The site on D-glycero-beta-D-manno-heptose 1-phosphate adenylyltransferase presents a mixed chemical problem. A strand and the loop that follows it expose both polar backbone groups and hydrophobic side chains, with acidic and basic residues close by. A binder has to cover the nonpolar surface while leaving the polar groups access to either a partner or water. All structures and binding outcomes described here come from computation, and none has been measured.

The target sequence is: MENKKIKNINDLKKIVEKLKQENKKIVTTNGVFDILHIGHIRYLKEAKKLGDILIVGINSDFSVKNIKEPQRPLNNQDDRAEAMASLEVVDFVVIFNEPNPITFLQVMKPSIHVKGGDYKIDKIIEKDTVEKNNGKIILIPEIKGYSTTKFINNILDIYRNQ

The starting design, a 75-residue minibinder, is: MEERIRRLRRLVRELERQGVYFIIPFGDGAYPLQDDDRFNQLLEAMREEADSEEEFEEFFDQLEGFVENTYRAVQ

Predicted starting complex, target first:
């Protein structure tokens, strides 16, 4: 798989600055992305539609340890980054060590930062950083319970009719 | 349910005024909530997917909860 999309943050900063000079619209998102499923794919496709370049920040293994999910991640950071970089809609991937995406966002300065579903909200901590650089926050939550149940039932119907 | 939908639409508009936007993937589509026609199309897609009124309400409860939690977080 192609890994030229996986960059350290300093190299990516230079690439992004050049892309902005070419009037490319930068979209960011971030997460652990431990086990990719169709919901993640749809989320990333919608994020890419919002601009020209989609950059995904991946929590390092160290960063995840600080989020209090001791059974996670199931996949190490290099595997998670490679899987993410393999998606056609993802243009760049960077791994970050901080417990939140603020430094990543301060460096990328995106036109749009996308947040996913399944978040429990005390505060949208990204908002001030993104808006300070004239970007905006778009939320793309996941409505759960419809696809998994129907997928399982469809499998059962197929094999029982055979 | 009509009153809940009207209230939710008002929250979405207020969040838009505060710089917060929503796109809801559902089924084969993706629905920006700040567009009233697309909001209505989302509700129709949820009704078509649901096998019962209870399932529709489960989908709507998730959407409603997400928007309401977001509204509280930006106040």
């Amino acid at each position: 798989m192609e890994n030229k999309k996986i960059k350290n943050i300093n190299d990516l900063k230079k690439i992004v600055e050049k892309l902005k000079q070419e009037n490319k619209k930068i979209v960011t998102t971030n997460g652990v992305f431990d086990i990719l499923h169709i919901g993640h794919i749809r989320y990333l496709k919608e994020a890419k539609k919002l601009g020209d370049i989609l950059i995904v920040g991946i929590n390092s293994d160290f960063s995840v340890k600080n989020i209090k999910e001791p059974q996670r991640p199931l996949n190490n950071q290099d595997d998670r980054a490679e899987a993410m970089a393999s998606l056609e809609v993802v243009d760049f991937v960077v791994i970050f060590n901080e417990p939140n995406p603020i430094t990543f966002l301060q460096v990328m300065k995106p036109s749009i930062h996308v947040k996913g579903g399944d978040y429990k909200i005390d505060k949208i901590i990204e908002k001030d950083t993104v808006e300070k650089n004239n970007g905006k926050i778009i939320l793309i939550p996941e409505i759960k319970g419809y696809s998994t149940t129907k997928f399982i039932n469809n499998i059962l119907d197929i094999y029982r009719n055979q | 349910m009509e009153e809940r939908i009207r209230r939710l639409r008002r929250l979405v508009r207020e969040l838009e005024r505060q710089g917060v936007y929503f796109i809801i993937p559902f089924g084969d589509g993706a629905y920006p909530l700040q567009d009233d026609d697309r909001f209505n199309q989302l509700l129709e897609a949820m009704r078509e997917e649901a096998d019962s009124e209870e399932e529709f309400e489960e989908f709507f409860d998730q959407l409603e909860g997400f928007v309401e939690n977001t509204y509280r977080a930006v106040q």

In the starting model, the binder's first strand pairs with the target's backbone at Ile137 and Leu139. Its second and third helices meet the target between Leu139 and Lys150, and the end of the third reaches target Ile121 and Ile124. Each round modifies the baseline, meaning the best design so far, and is judged against it.

Round 1 combines R7H, Y21T and E49F, and the modelled interface improves. Binder position 7, in the first helix, makes no consistent contact as either residue. On the first strand, Thr21 gives up the tyrosine's contact with target Lys136 but keeps the backbone hydrogen bonds to Ile137 and Leu139. In the second helix, Phe49 still lies against target Tyr146 and Lys150, without the glutamate's salt bridge. Binder Gly27 also loses its hydrogen bond to target Tyr146. These losses do not explain the gain, and no single replacement can be credited. All three enter the baseline.

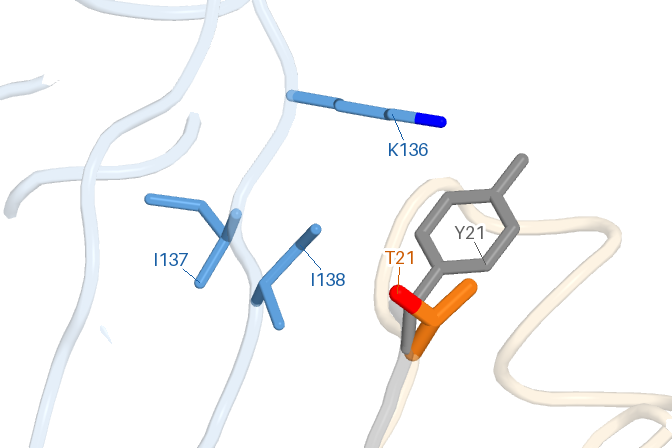
Y21T beside target Lys136, Ile137 and Ile138, with the old side chain in gray, the new one in orange and target residues in blue. Dashes in these pictures mark polar contacts in a single prediction; the text counts only contacts that most of the models share.

In round 2, V20A, F59E and F66L are predicted to impair binding severely, and the model finds no reliable placement for the binder. In the baseline, Val20 on the first strand touches target Lys127 and Leu139. In the third helix, Phe59 covers target Ile143 and Tyr146, and Phe66 covers Gly117, Leu139 and Pro141. Shrinking two hydrophobic side chains and charging a third probably removes too much nonpolar contact. The baseline stands.

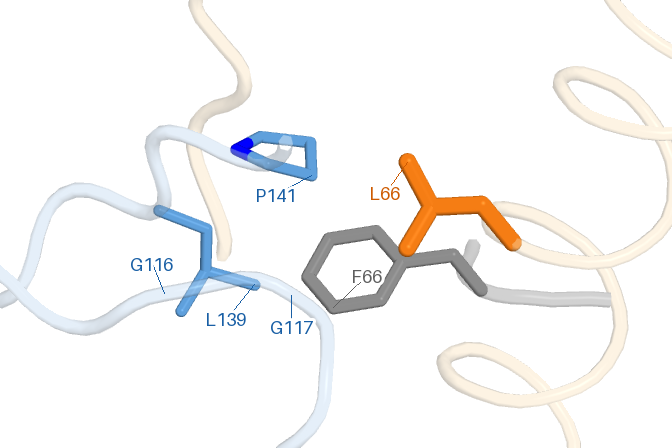
F66L near target Gly117, Leu139 and Pro141.

Predicted affinity falls sharply in round 3, with F22A, E55R and F66S. Ala22, on the first strand, only grazes target Leu139, which the phenylalanine covered. Ser66 retains target Pro141 but loses Gly117 and Leu139. Arg55, in the third helix, gains a hydrogen bond to the backbone of target Gly145, and contacts appear elsewhere with target Glu46 and Tyr119. These additions apparently cannot offset the removal of two rings from around Leu139, and the set is discarded.

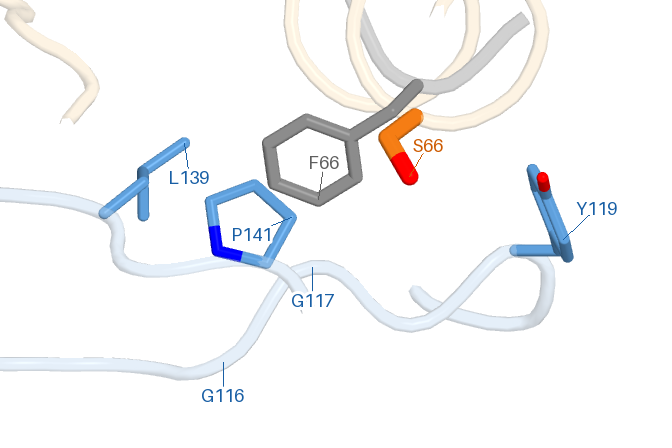
F66S with target Gly117, Tyr119, Leu139 and Pro141.

The round 4 variant, carrying I23F, D51P and A73S, is expected to be a much weaker binder. Strand residue 23 keeps its backbone pairing with target Leu139, but the phenylalanine loses the isoleucine's contacts with Leu50 and Ile138, so a larger side chain need not bury more surface. Loop residue Pro51 loses a marginal contact with target Lys150. Near the end of the third helix, Ser73 only skims target Ile121 and Lys123, where alanine sat closely. Poorer packing at 23 and 73 is a plausible cause. None of the three is kept.

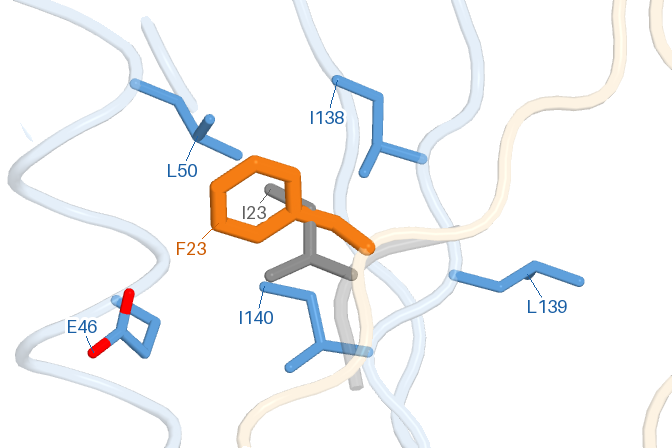
I23F near target Leu50, Ile138, Leu139 and Ile140.

Round 5 tests F22W alone, which is expected to reduce affinity. The tryptophan keeps the contact with target Leu139 and extends to Pro141, but binder Ala73 loses its hold on target Ile121. The larger ring may push the third helix slightly away from the target. Phe22 stays.

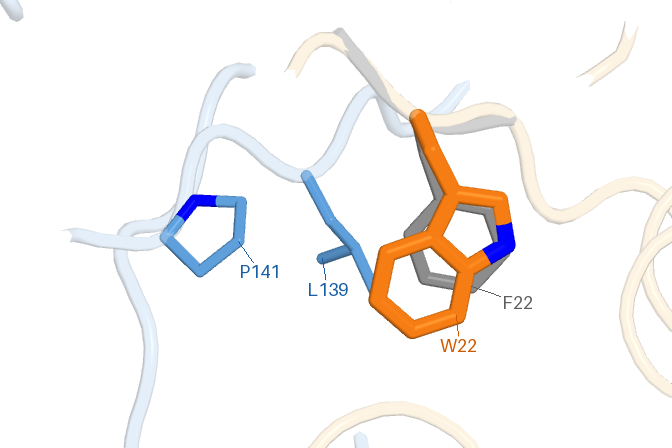
F22W beside target Leu139 and Pro141.

With L63N in round 6, the modelled interface deteriorates drastically, leaving no dependable bound arrangement. Binder Leu63, in the third helix, has only a glancing contact with target Ile143, which is too little to explain the result. The leucine may instead support the binder's own hydrophobic core, where a polar amide would be costly. The replacement is rejected.

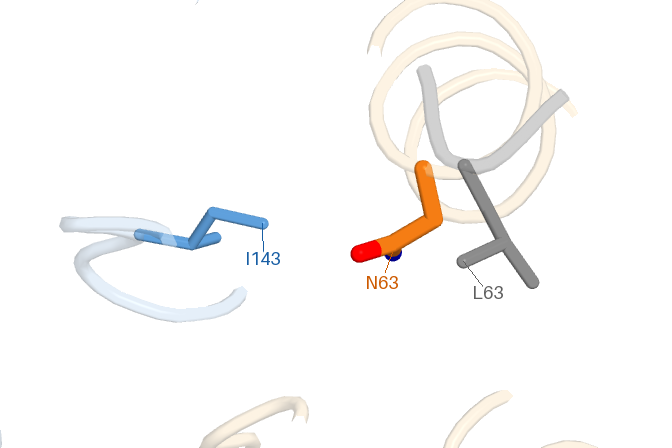
L63N next to target Ile143.

A30Y, in round 7, is predicted to impair binding. This position on the binder's second strand touches target Glu46 as either alanine or tyrosine, so the ring finds no new partner. Binder Pro25 gains contact with target Pro141, while binder Met46 loses Ile143. The extra bulk seems to disturb neighbouring packing, and the alanine remains.

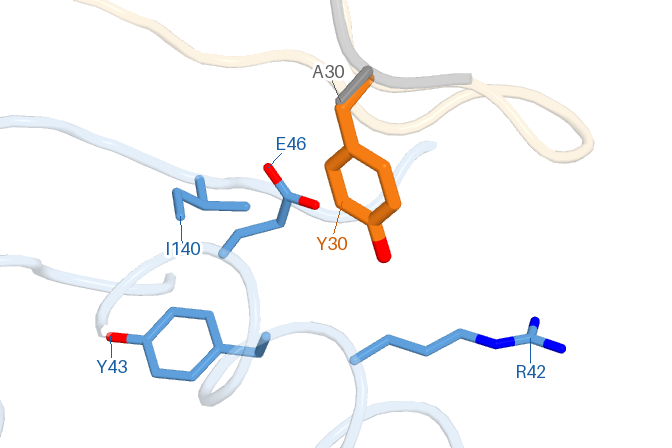
A30Y near target Arg42, Tyr43, Glu46 and Ile140.

Round 8 brings V20Y, F49I and E55D, and predicted affinity falls. Tyr20 adds target Ile124 to the valine's contacts, and Asp55 forms a salt bridge with target Lys150. Ile49, however, loses the phenylalanine's interactions with target Tyr146 and Lys150. Binder Phe26 and Phe59 pick up target Gly145 and Lys144, but along the first strand Ile23, Ile24 and Phe26 lose target Leu50, Ile143 and Tyr146, respectively. The hydrophobic losses probably outweigh the gains, and the baseline is unchanged.

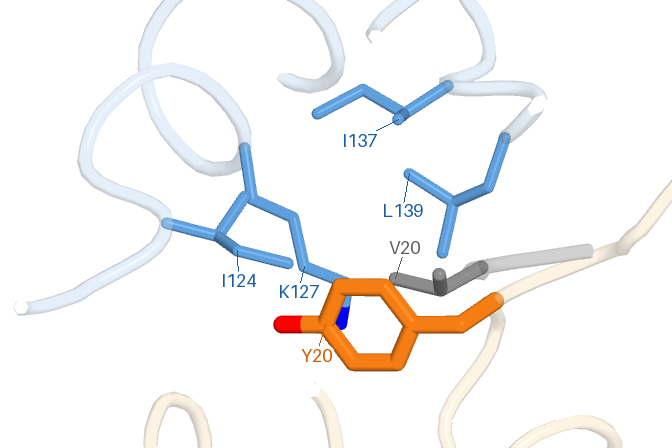
V20Y with target Ile124, Lys127, Ile137 and Leu139.

P25R, the sole replacement in round 9, is expected to enhance affinity. Proline at this position in the first strand touches target Ile140 but has no backbone NH to donate. Arg25 forms backbone hydrogen bonds with target Pro141 and Ile143, extending the pairing between the chains. Its side chain lies against target Arg42, Tyr43, Glu46 and Ile140 and makes a salt bridge with Glu142. Binder Ile23 and Leu63 gain packing on target Ile140 and Ile143, while Phe26 and Phe49 lose Tyr146 and Met46 loses Ile143. The benefit could come from the backbone, the side chain or both. Arg25 joins the baseline.

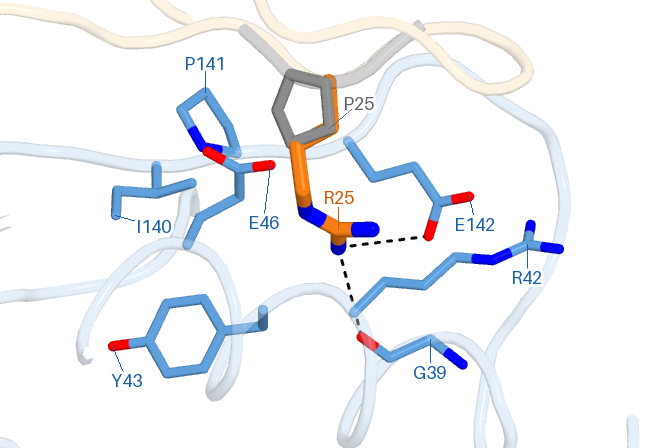
P25R among target Arg42, Tyr43, Glu46, Ile140, Pro141 and Glu142.

In round 10, F22Y, F66H and N69V give a design that is expected to be a weaker binder. Tyr22 reaches target Pro141 as well as Leu139. His66 keeps target Gly117 and Pro141 and adds a hydrogen bond to the Gly117 backbone, while position 69, in the third helix, has no lasting contact before or after. Binder Phe49 gains target Gly145, but Phe59 loses Ile143 and Ala73 loses Ile121. That last loss also accompanies F22W, suggesting crowding at 22, although the more polar histidine may contribute. The set is dropped.

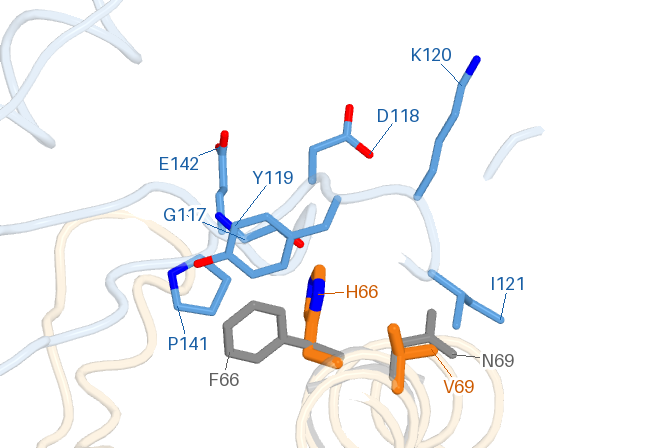
F66H and N69V near target Gly117, Tyr119, Ile121 and Pro141.

The modelled interface deteriorates markedly in round 11, with F22G, F59I and F66H. Gly22 has little contact left with target Leu139, and Ile59 only brushes target Ile143, where the phenylalanine was seated. His66 hydrogen bonds to the backbone of target Gly117 and Glu142, and binder Phe26 and Phe49 gain target Gly145. As in round 3, new polar contacts seem a poor exchange for lost hydrophobic cover. The baseline holds.

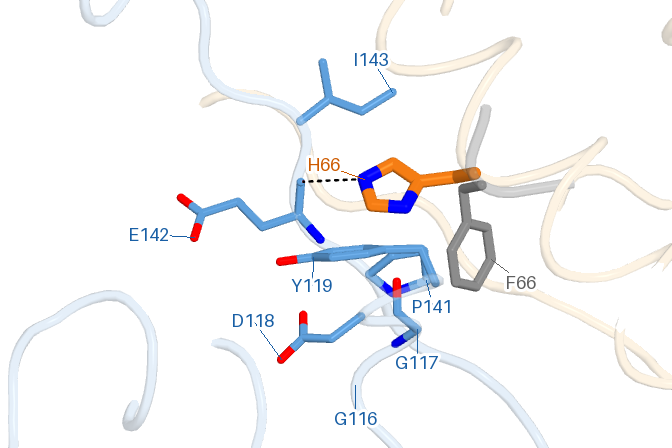
F66H with target Gly117, Pro141, Glu142 and Ile143.

T21L in round 12 leaves predicted affinity essentially unchanged. The leucine adds contact with target Ile138 and preserves the backbone hydrogen bonds to Ile137 and Leu139. Those bonds may matter more here than the side chain does. Thr21 stays in the baseline.

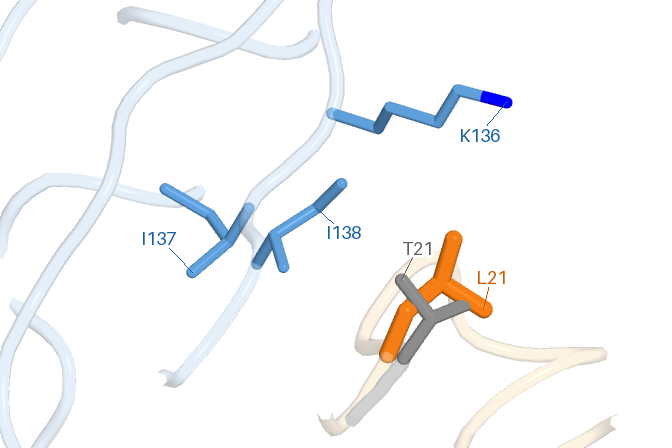
T21L beside target Lys136, Ile137 and Ile138.

Round 13 introduces Q62P, L63G and F66Y, which are predicted to impair binding greatly, with no credible complex emerging. In the baseline, binder Gln62 and Leu63 rest on target Ile143, Gln62 hydrogen bonds to the Lys144 backbone, and Phe66 covers Gly117 and Pro141. Adjacent proline and glycine residues are likely to destabilize the third helix, so the result says little about the tyrosine. Nothing is carried forward.

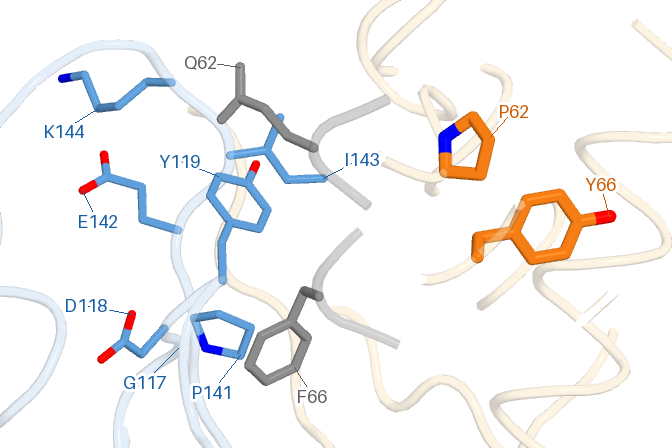
Q62P and F66Y, laid onto the earlier design's pose, near target Gly117, Pro141, Ile143 and Lys144.

With F22L, I24L and D28Y in round 14, the modelled interface is about as good as before. On the first strand, Leu22 touches target Leu139 and Pro141, and Leu24 keeps the isoleucine's contacts with Pro141 and Ile143. Loop residue 28 exchanges a salt bridge with target Arg42 for packing against it. Binder Glu16 and Thr21 gain polar contacts with target Lys136, and Thr21 reaches Ile138, whereas Ile23 loses Leu50 and Leu63 loses Ile143. Leucine appears to be adequate at both strand positions, but the set is not adopted.

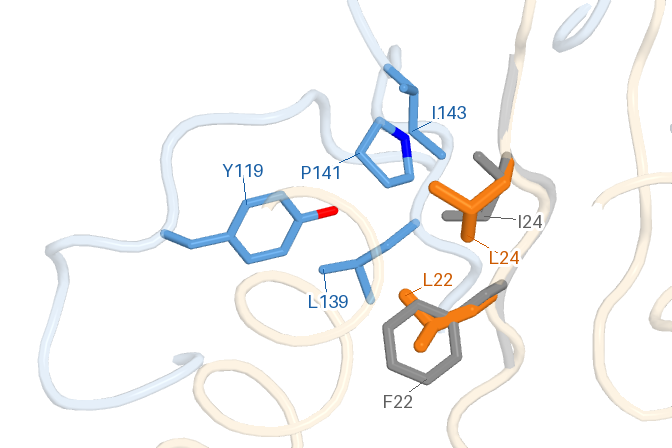
I24L and F22L with target Leu139, Pro141 and Ile143.

Predicted affinity drops steeply with G27E in round 15, and the binder shifts on the target. Gly27, in the loop after the first strand, is only marginally in touch with target Arg42, and the glutamate forms no stable contact despite its complementary charge. The loop may need a backbone conformation that suits glycine, or lack room for a side chain. Gly27 is retained.

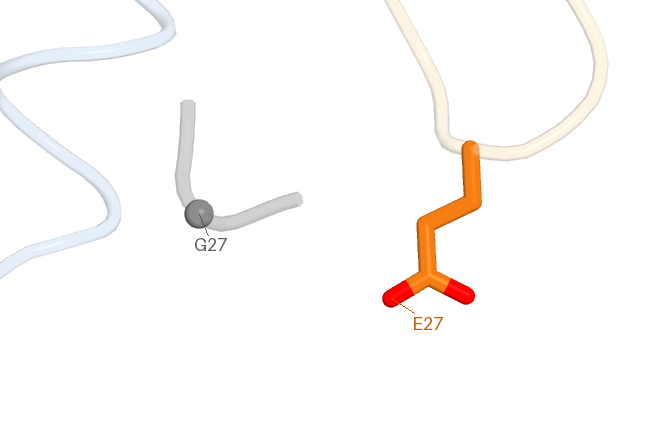
G27E, with the old binder laid onto the new pose and no target residue close enough to be drawn.

Round 16 combines G19N, T21L and E58Q, which together are predicted to improve binding. Gly19, in the loop before the first strand, hardly reaches the target. Asn19 hydrogen bonds to target Glu131, lies against Lys136 and pairs its backbone with Ile137. Leu21 adds contacts with target Lys136 and Ile138, while binder Val20 loses Leu139. Position 58, in the third helix, makes no persistent contact as either residue. Because T21L alone is neutral, Asn19 is the likeliest contributor, though it is never tested by itself. All three enter the baseline.

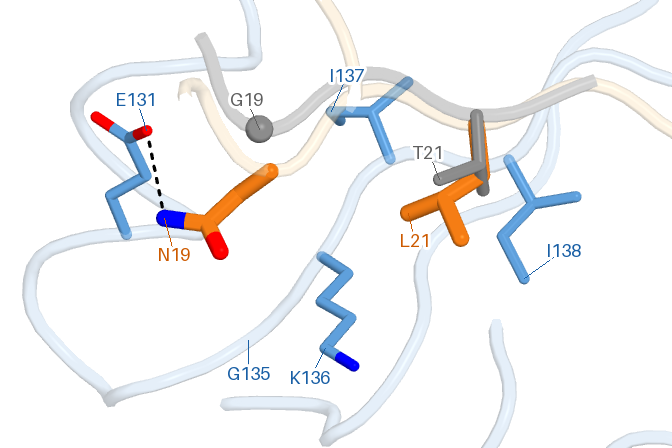
T21L and G19N near target Glu131, Lys136, Ile137 and Ile138.

L21K, F26L and E55I, in round 17, are expected to reduce affinity. Lys21 keeps the backbone pairing but loses the leucine's packing and puts a positive charge near target Lys136. At the end of the first strand, Leu26 retains target Ile143 and adds Tyr146, while position 55 has no regular contact either way. Charge repulsion is a reasonable explanation, and the replacements are discarded.

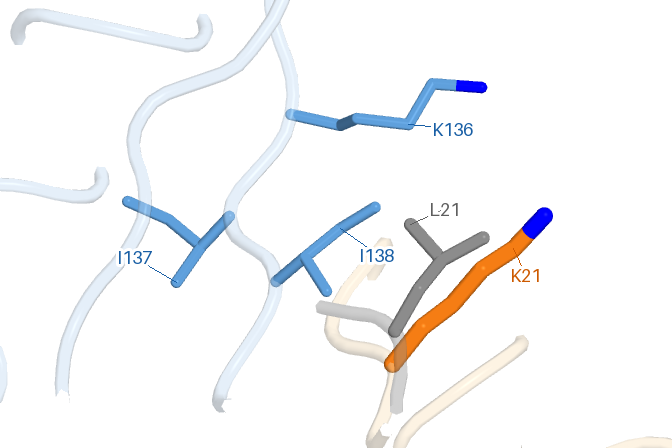
L21K next to target Lys136, Ile137 and Ile138.

In round 18, R25Q, E55R and F66Y have no clear effect on predicted affinity. Gln25 loses the salt bridge with target Glu142 and the contacts with Arg42, Tyr43 and Glu46, yet keeps the backbone hydrogen bonds to Pro141 and Ile143. Arg55 hydrogen bonds to the backbone of target Gly145. Tyr66 loses target Tyr119 but still covers Gly117, Pro141 and Glu142, adding a hydrogen bond to the Glu142 backbone, and binder Phe22 gains Pro141. The gain in round 9 may therefore owe much to backbone pairing, although the other replacements could mask a cost. The baseline stays.

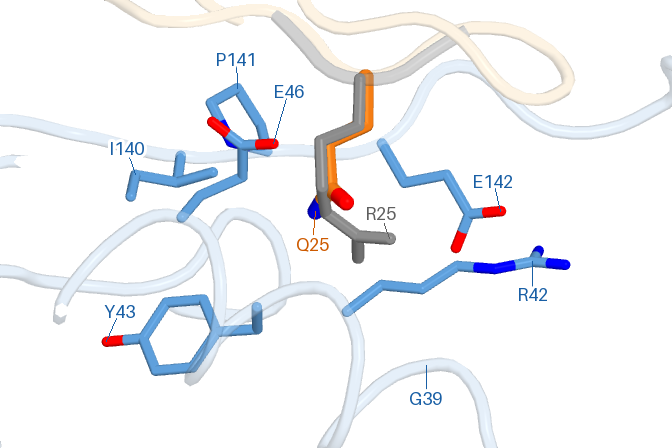
R25Q among target Arg42, Tyr43, Glu46, Pro141 and Glu142.

The best design overall is the one from round 16. It differs from the start by R7H, G19N, Y21L, P25R, E49F and E58Q, has a confidently modelled interface and is expected to be a much stronger binder.

Its sequence is: MEERIRHLRRLVRELERQNVLFIIRFGDGAYPLQDDDRFNQLLEAMREFADSEEEFEQFFDQLEGFVENTYRAVQ

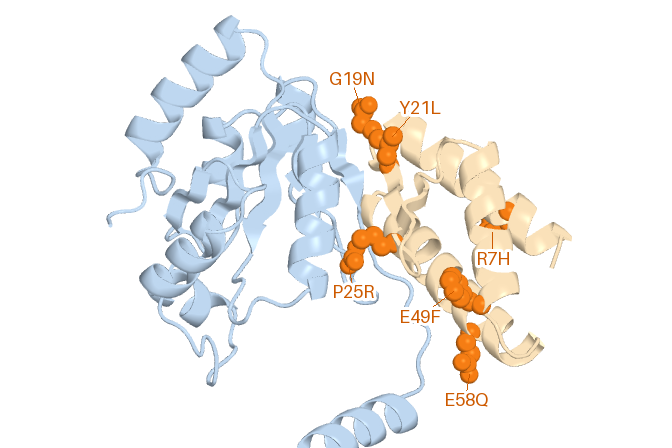
The whole final complex, with the target in pale blue, the binder in pale orange and the side chains that differ from the start as orange spheres.

For this target, the predictions favor extended backbone pairing from binder positions 19 to 25 along target Ile137 to Ile143. Position 25 suits a residue with a free backbone NH, such as arginine or glutamine. Asparagine at 19 fits target Glu131, and threonine or leucine serves at 21, where a positive charge near target Lys136 is best avoided.

Around this pairing, the models favor hydrophobic side chains of matched size: isoleucine at 23 for target Leu50 and Ile138, phenylalanine or leucine at 22 for Leu139, and isoleucine or leucine at 24 for Pro141 and Ile143. The third helix does best with Phe59 and Leu63 beside target Ile143, phenylalanine or possibly tyrosine at 66 over Gly117 and Pro141, and alanine at 73 against Ile121, though most of these preferences rest on combined replacements. Single replacements argue against tryptophan at 22, glutamate in place of Gly27, tyrosine in place of Ala30 and asparagine at 63. More broadly, the predictions discourage breaking the third helix or trading hydrophobic packing for scattered hydrogen bonds and salt bridges.